The target is EspC, an excreted virulence factor of the type VII (ESX) secretion system from Cellulomonas sp. SLBN-39. Its binding site is a helical surface where aromatic side chains and glycines lie among charged residues.

Target sequence: MVSTPSTHPPDSSEAFERLLEDRGRALDAAGDTDGAGGLSSVRGLIWYAKGHEGVISATRAYTFASHRAEAYEQEADLYAHAGDVAREQVARRAAAAIRDVMAEGLGG

Starting nanobody, numbered sequentially rather than by an antibody scheme: EVQLVESGGGLVQAGESLRLSCAASGSIRRIHFVGWYRQPPGKQREGVAAILDLREPLYAESVKGRFAISKANAKNTVYLQMNSLRPEDTAVYYCKVMAGGSDYWGQGTQVTVSS

A model of the two together, with the target as the first chain:
């Protein structure tokens, strides 16, 4: 039995995917390719999962996004300890973009 | 203008191995996602293997233990090692890369496994 705890828009990841895509294009157009790249990594994971499962839930897609943001933040902390400011900032912008889009989608 | 070029496909017998390569024809910014996908005859495209930043590779259940995805960052090249091939692995194989807000697809390479 599929558990559907959400009481929001349709359970599929489709609305979140559109938000990720729209914001990624906006970030890239504004010159924030690091943020756009972060959103692309989430879209890629969702797309890969859909290739196996067909449709995935919005909850599962947000879980992917949360895990990606955490991974980028952990990477950024490692770069900061190594004194690699450039790579640290890339990872932090990627994570921030993911978290901003997640917050926007959940605020609906 | 970046293009991905897959290579290494061909006709092989069941039980044999192939190594697919996917190389960028230009400069690609930081890669955030790499995936291999396949389209079997008459079927929808399906995911085979993927690498994400900072994570262990992901594999379709049907290929676990037989296929291995890897990348050589210095060469902007992605590989798919396919061992113990079976007729059901017959498909056009594509690589996909997401980098710098852009998506890139290769043209595909045919893999045919005869019994």
């Amino acid at each position: 039995m599929v558990s559907t705890p959400s009481t929001h828009p349709p359970d599929s990841s489709e609305a979140f995917e559109r938000l990720l895509e729209d914001r990624g294009r906006a970030l890239d157009a504004a010159g924030d390719t690091d943020g756009a790249g972060g959103l692309s990594s989430v879209r890629g994971l969702i797309w890969y999962a859909k290739g196996h499962e067909g449709v995935i839930s919005a909850t599962r897609a947000y879980t992917f996004a949360s895990h990606r943001a955490e991974a980028y933040e952990q990477e950024a902390d490692l770069y900061a300890h190594a004194g690699d400011v450039a790579r640290e900032q890339v990872a932090r912008r990627a994570a921030a973009a993911i978290r901003d889009v997640m917050a926007e989608g959940l605020g609906g | 203008e970046v293009q991905l070029v897959e290579s290494g496909g061909g006709l092989v017998q069941a039980g044999e191995s192939l190594r697919l390569s996917c190389a960028a024809s230009g400069s690609i910014r930081r890669i955030h996602f790499v995936g291999w996908y396949r389209q079997p005859p008459g079927k929808q495209r399906e995911g085979v293997a993927a690498i994400l930043d900072l994570r262990e590779p992901l594999y379709a259940e049907s290929v676990k233990g037989r296929f291995a995805i890897s990348k050589a960052n210095a060469k902007n090249t992605v590989y798919l090692q396919m061992n113990s091939l079976r007729p059901e692995d017959t498909a056009v194989y594509y690589c996909k890369v997401m980098a710098g807000g852009s998506d890139y697809w290769g043209q595909g390479t045919q893999v045919t496994v005869s019994s």

All structures and binding changes here are computed, not measured. At the start, binder F33, Y37, A50, L58, K96 and W105 gather around target W47 and Y48. In CDR2, binder D53 hydrogen-bonds to target R68 and Y72, and in CDR3, binder D103 forms a salt bridge with target R43. Mutations always refer to the binder.

Trial 1 is L52I+S102T. Binder L52 rests on target L45, while binder S102 has no lasting contact. Were the binder to take on both, predicted binding would be about the same, so the starting sequence remains the working design. The variant's placement is uncertain, leaving no contacts to interpret.

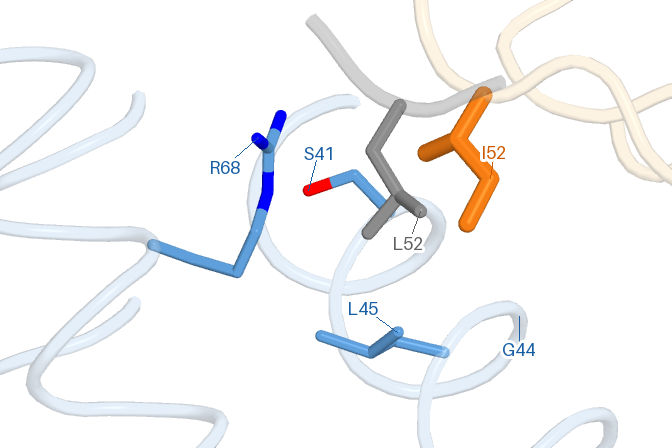
L52I, with the old side chain gray, the new one orange, and target S41, G44, L45 and R68 blue. Only one of the repeated predictions is pictured each time, with dashes for its possible hydrogen bonds; a bond that most other predictions lack is treated as absent in the text.

Trial 2 is M98L+G101S. Binder M98 lies against target R43 and G44, and binder G101 grazes target A36 and S40. Predicted binding under this pair is impaired, and it is dropped. No reliable pose emerges; branched leucine may fit the helix less well than flexible methionine.

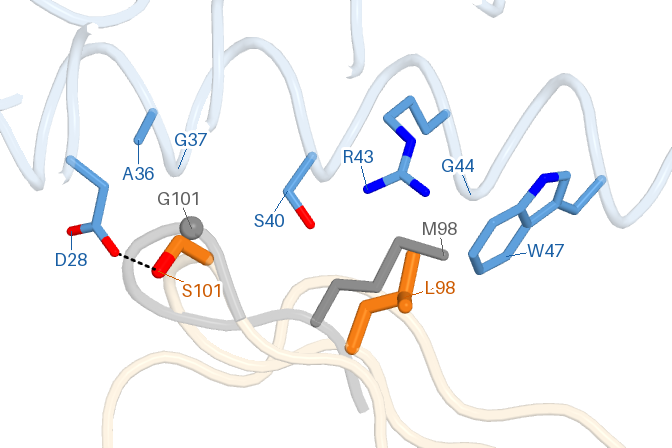
M98L+G101S near target D28, S40, R43 and G44.

Trial 3, L52V+G101S, changes the leucine on target L45 and the glycine beside target A36 and S40. Swapped in, the pair greatly boosts predicted binding and gives the new working design. Binder V52 meets target S41, L45 and R68. Binder S101 settles against target G24, R25 and D28, with side-chain and backbone hydrogen bonds to that aspartate. Binder G100 gains a backbone hydrogen bond to target S40, and binder R55 no longer crowds the like charge of target R68. The added CDR3 bonds plausibly help, but G101S was also in the preceding trial, so neither mutation earns sole credit.

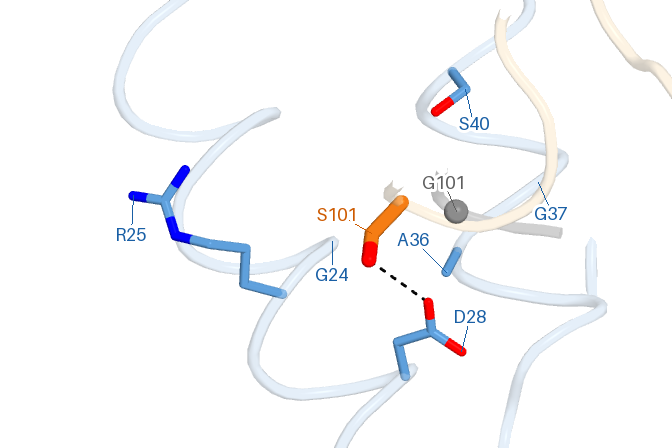
G101S with target G24, R25, D28 and S40.

Trial 4 is R30K+R55Y. Binder R30 brushes target V90, and binder R55 lightly touches target L45 and R68. This variant reduces predicted binding and is set aside. Binder Y55 packs against those same residues, binder K30 finds no steady partner, and binder S101 loses its backbone bond to target D28. That loss may outweigh the new packing.

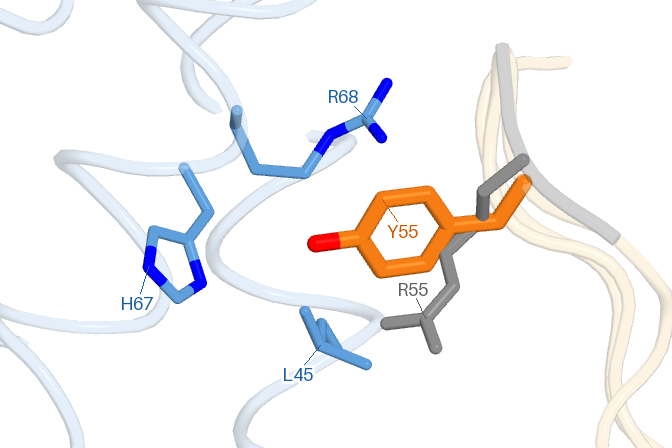
R55Y beside target L45, H67 and R68.

Trial 5, R30Y+D53E, replaces the arginine near target V90 and the aspartate bonded to target R68 and Y72. Adopting it would bring a large predicted loss of binding, so the working design stands. The pose is unresolved, though glutamate's extra length could misalign the hydrogen bonds.

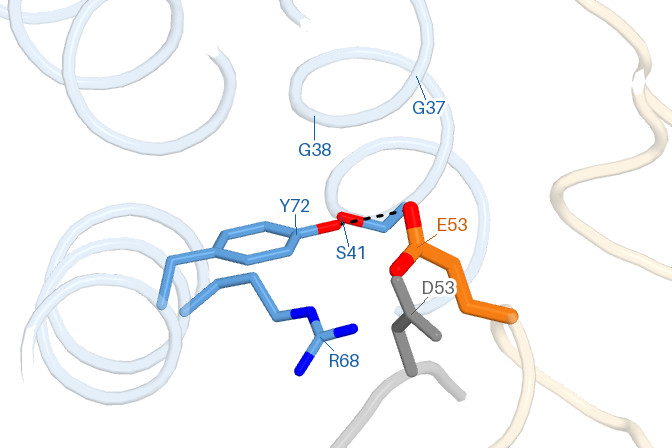
D53E with target S41, R68 and Y72.

Trial 6 is R30N+F33T. Binder R30 skims target V90, while binder F33 covers target G44, W47 and Y48. Modelled binding is severely impaired, and neither mutation stays. Without a dependable structure, one inference is that threonine cannot fill the space a phenyl ring occupies over the target's glycine.

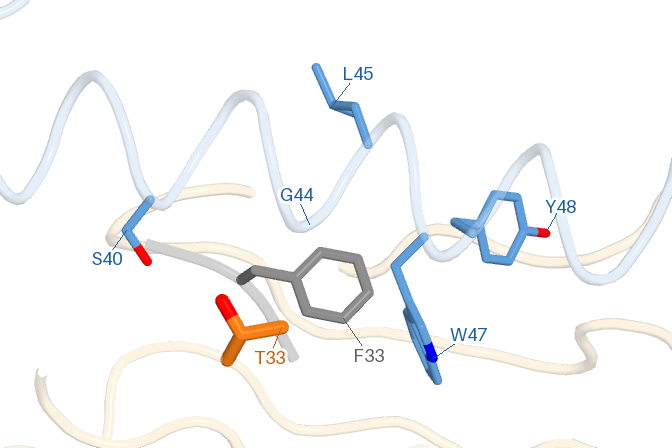
F33T with target G44, W47 and Y48.

Trial 7, A50K+S101L, alters the alanine against target Y48 and the serine bonded to target D28. In the working design, this change sharply impairs predicted binding and is discarded. The new contacts are uncertain. Lysine may be too long for the alanine's place, and leucine's side chain cannot hydrogen-bond.

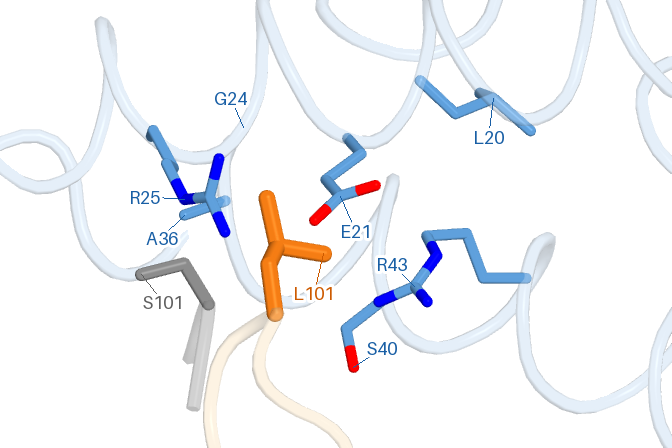
S101L among target G24, R25, A36 and S40.

Trial 8 is F33G+V52L, removing the ring on target G44, W47 and Y48 and enlarging the valine on target S41, L45 and R68. The computed effect is a large drop in binding, and the pair is rejected. The variant cannot be placed confidently. Since leucine was accommodated at the start, the missing ring is the likelier cause.

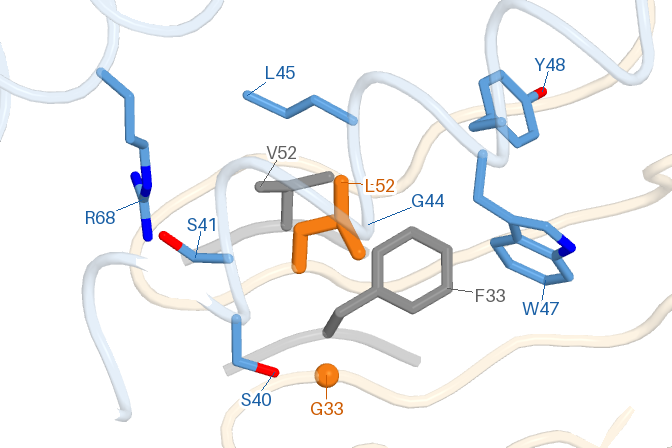
F33G+V52L with target G44, L45, W47, Y48 and R68.

Trial 9 is L58V+S101V. Binder L58 leans on target Y48, and binder S101 on target G24, R25 and D28. Were both adopted, predicted binding would fall steeply, so neither is. No trustworthy pose results, but one valine may fall short of the target's tyrosine, and the other lacks serine's hydroxyl.

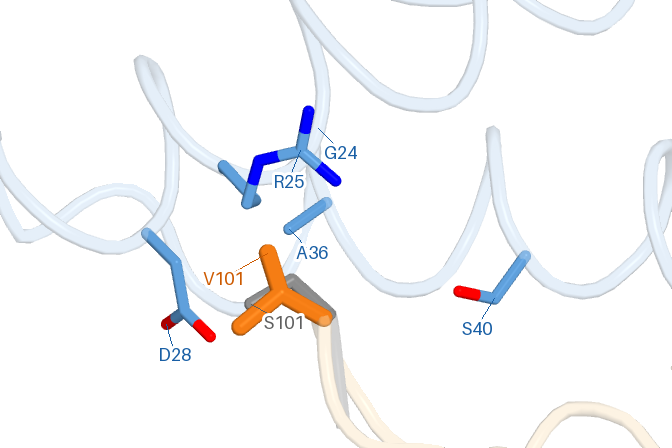
S101V laid onto the earlier design's pose, with target G24, R25 and D28.

Trial 10 is D53R+L54Y. Binder D53 bonds to target R68 and Y72, and binder L54 contacts target A71, Y72 and E75. Predicted binding under these mutations is much weaker, and they are dropped. The arrangement is unclear; an arginine facing target R68 would plausibly be repelled.

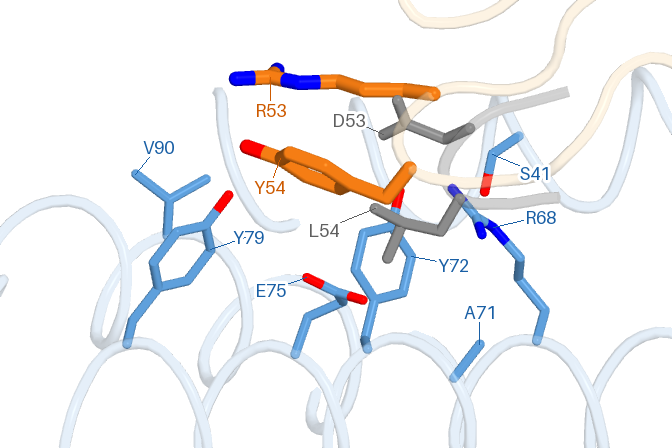
D53R+L54Y near target R68, A71, Y72 and E75.

Trial 11, F33R+D53A, exchanges the ring on target G44, W47 and Y48 and the aspartate at target R68 and Y72. Swapped in, it heavily impairs computed binding and is not kept. No pose is convincing. Charge in an aromatic patch and a missing carboxylate could each be costly.

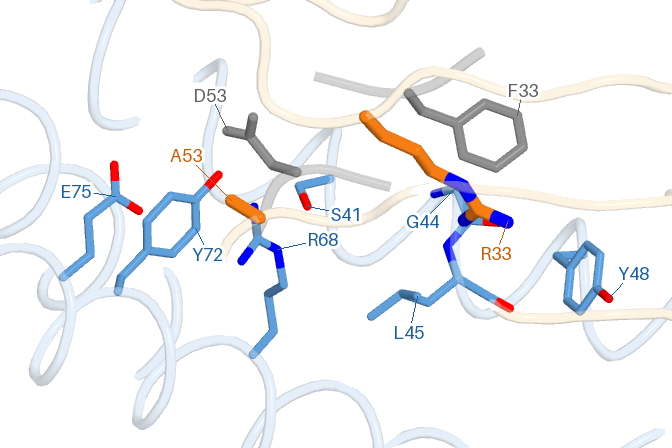
F33R+D53A with target G44, Y48, R68 and Y72.

Trial 12, F33S+G100W, changes that same ring and the glycine whose backbone bonds to target S40. The variant greatly reduces predicted binding, leaving the working design unchanged. Its contacts cannot be assigned, but serine probably leaves a gap, while tryptophan may obstruct CDR3's approach to the helix.

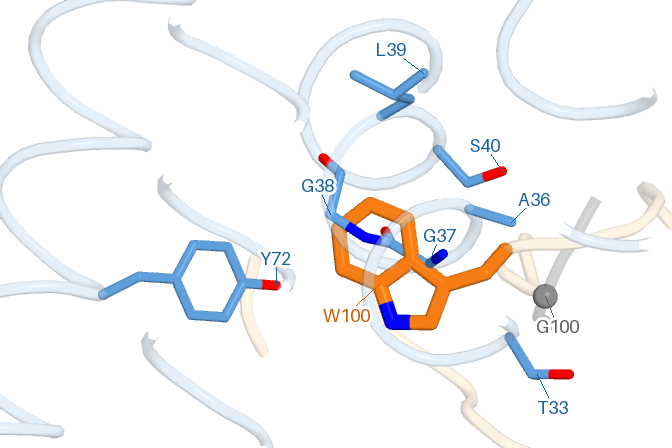
G100W laid onto the earlier design's pose, with target A36, G37 and S40.

Trial 13 is H32S+Y59W. Binder H32 sits on target G37, and binder Y59 grazes target Y48. Taking on both would leave predicted binding about level, so they are not carried forward. Binder S32 hydrogen-bonds to target S40 and the target G37 backbone, while binder W59 stays peripheral. Binder R30, D53 and R55 gain salt bridges to target D34, R68 and E75, respectively. Losses may offset these gains: binder D53 gives up its backbone bond to target R68, and binder L54 leaves target Y72 and E75.

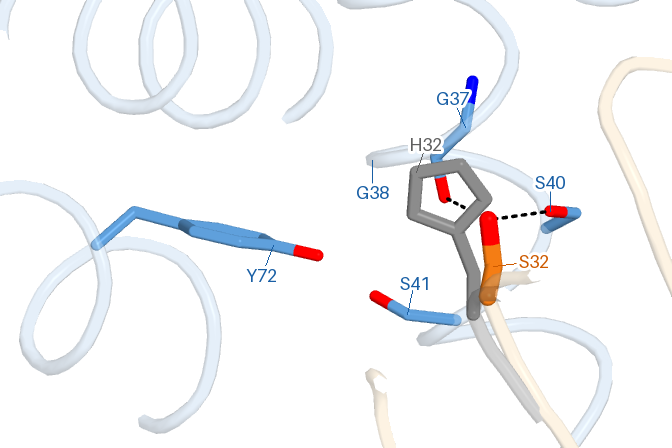
H32S beside target G37, S40 and S41.

Trial 14, K96S+S101Y, replaces the lysine lying on target W47 and the serine bonded to target D28. Binding is predicted to be strongly impaired, and the pair is discarded. With the pose in doubt, lost cover on the target's tryptophan and crowding by the new tyrosine are both possible causes.

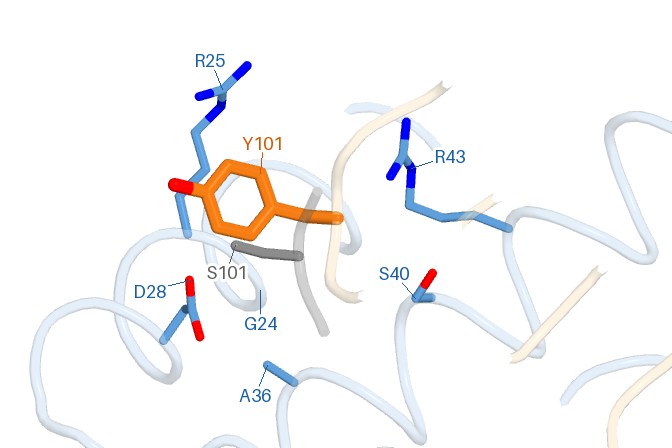
S101Y with target G24, R25, D28 and S40.

Trial 15 is H32N+R55K. Binder H32 contacts target G37, and binder R55 brushes target L45 and R68. Swapped in, the pair boosts predicted binding and joins the working design. Binder N32 stays on target G37, and binder K55 forms a salt bridge with target E75. Binder R29 gains a hydrogen bond to target T33, binder D53 trades its backbone bond to target R68 for a salt bridge, and binder L54 leaves target Y72 and E75. Much of this also occurs in trial 13, so the contacts only partly explain the gain.

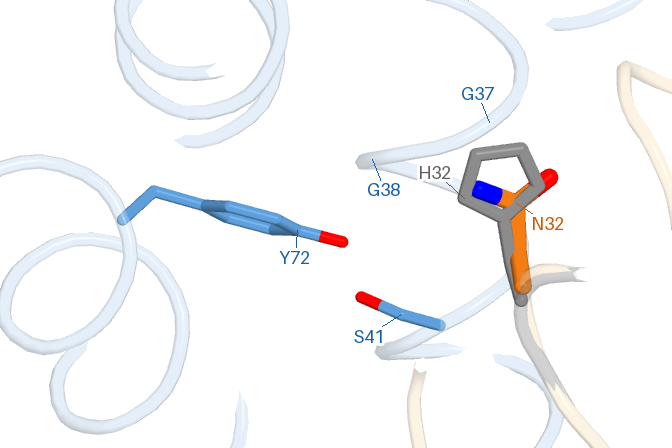
H32N beside target G37, G38 and S41.

Trial 16 is S101D+D103R. Binder S101 bonds to target D28, and binder D103 pairs with target R43. The effect on predicted binding is a large reduction, and both mutations are dropped. No firm pose is available, but repulsion seems likely, since each new side chain carries the same charge as the old one's partner.

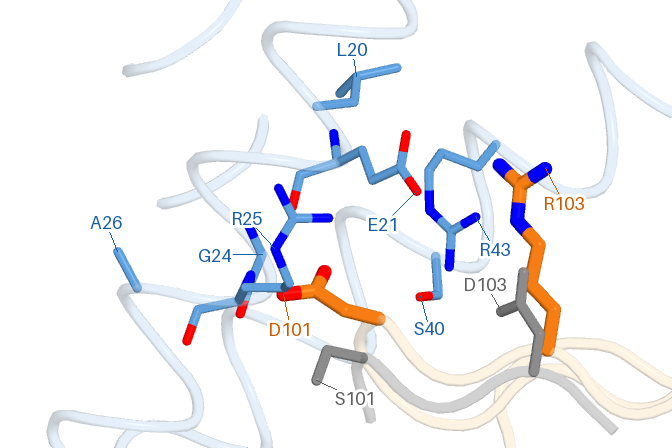
S101D+D103R laid onto the earlier design's pose, with target R25, S40 and R43.

Trial 17, A50S+S101T, adds a hydroxyl to the alanine on target Y48 and a methyl to the serine on target D28. Were the binder to adopt them, predicted binding would be far weaker, so the working design stands. Both new residues keep their packing, but binder T101 makes no hydrogen bonds to target D28. Binder R29 loses its bond to target T33, and binder D53 and L58 stop packing against target Y72 and Y48, respectively. Even slight added bulk may shift the fit.

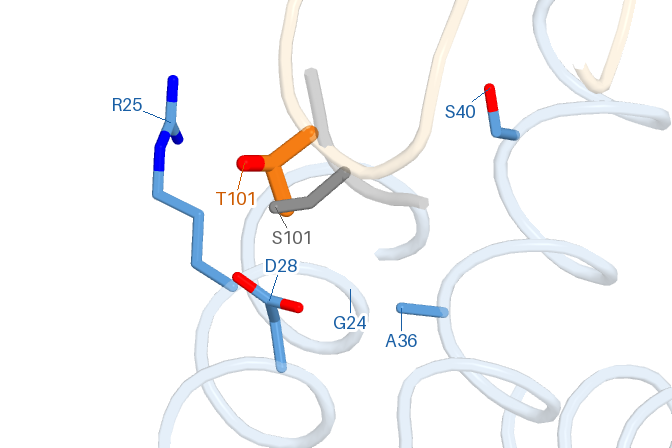
S101T with target G24, R25 and D28.

Trial 18, V52I+D103E, extends the valine on target L45 and R68 and the aspartate paired with target R43. Predicted binding is essentially preserved, and the working design stays as it is. Both new residues retain those contacts, suggesting some room at these positions, although binder R29 loses a salt bridge to target D28.

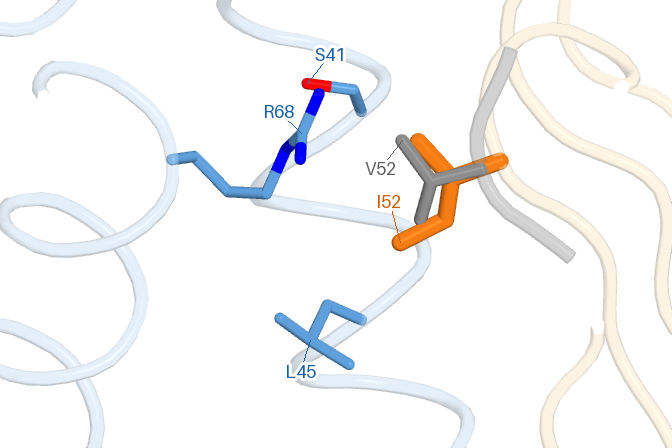
V52I with target S41, L45 and R68.

The best design overall is H32N+L52V+R55K+G101S, from trials 3 and 15. It is predicted to bind far better than the start, with a confidently modelled interface.

Final sequence: EVQLVESGGGLVQAGESLRLSCAASGSIRRINFVGWYRQPPGKQREGVAAIVDLKEPLYAESVKGRFAISKANAKNTVYLQMNSLRPEDTAVYYCKVMAGSSDYWGQGTQVTVSS

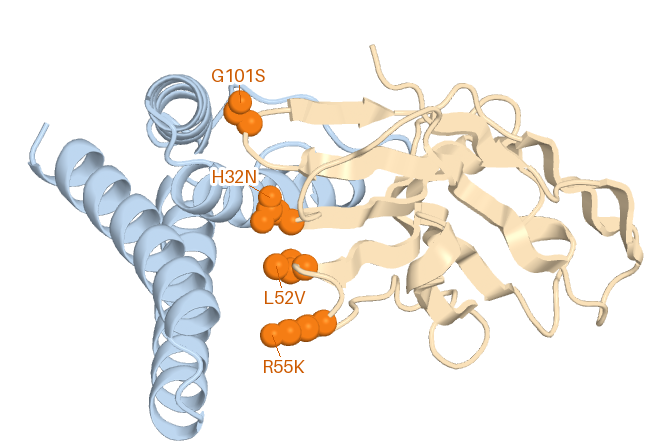
The final complex, with the target pale blue, the binder pale orange and the side chains changed from the start as orange spheres.

The predictions favor a binder that covers target G44, W47 and Y48, here through binder F33, Y37, A50, L58, K96 and M98. They point to a ring at binder position 33, a small side chain at 50 and long ones at 58, 96 and 98. In CDR3, they favor binder G100 against target S40, binder S101 hydrogen-bonded to target D28, and either acidic residue at binder position 103 facing target R43. In CDR2, valine or isoleucine at binder position 52 suits target L45, binder D53 suits target R68 and Y72, and binder K55 reaches target E75. A compact polar residue at binder position 32 fits over target G37.

The predictions disfavor replacing binder F33 or D53, putting anything larger than serine at binder position 101, and setting like charges opposite target D28, R43 or R68. Every trial changes two residues, so these preferences for single positions remain inferences.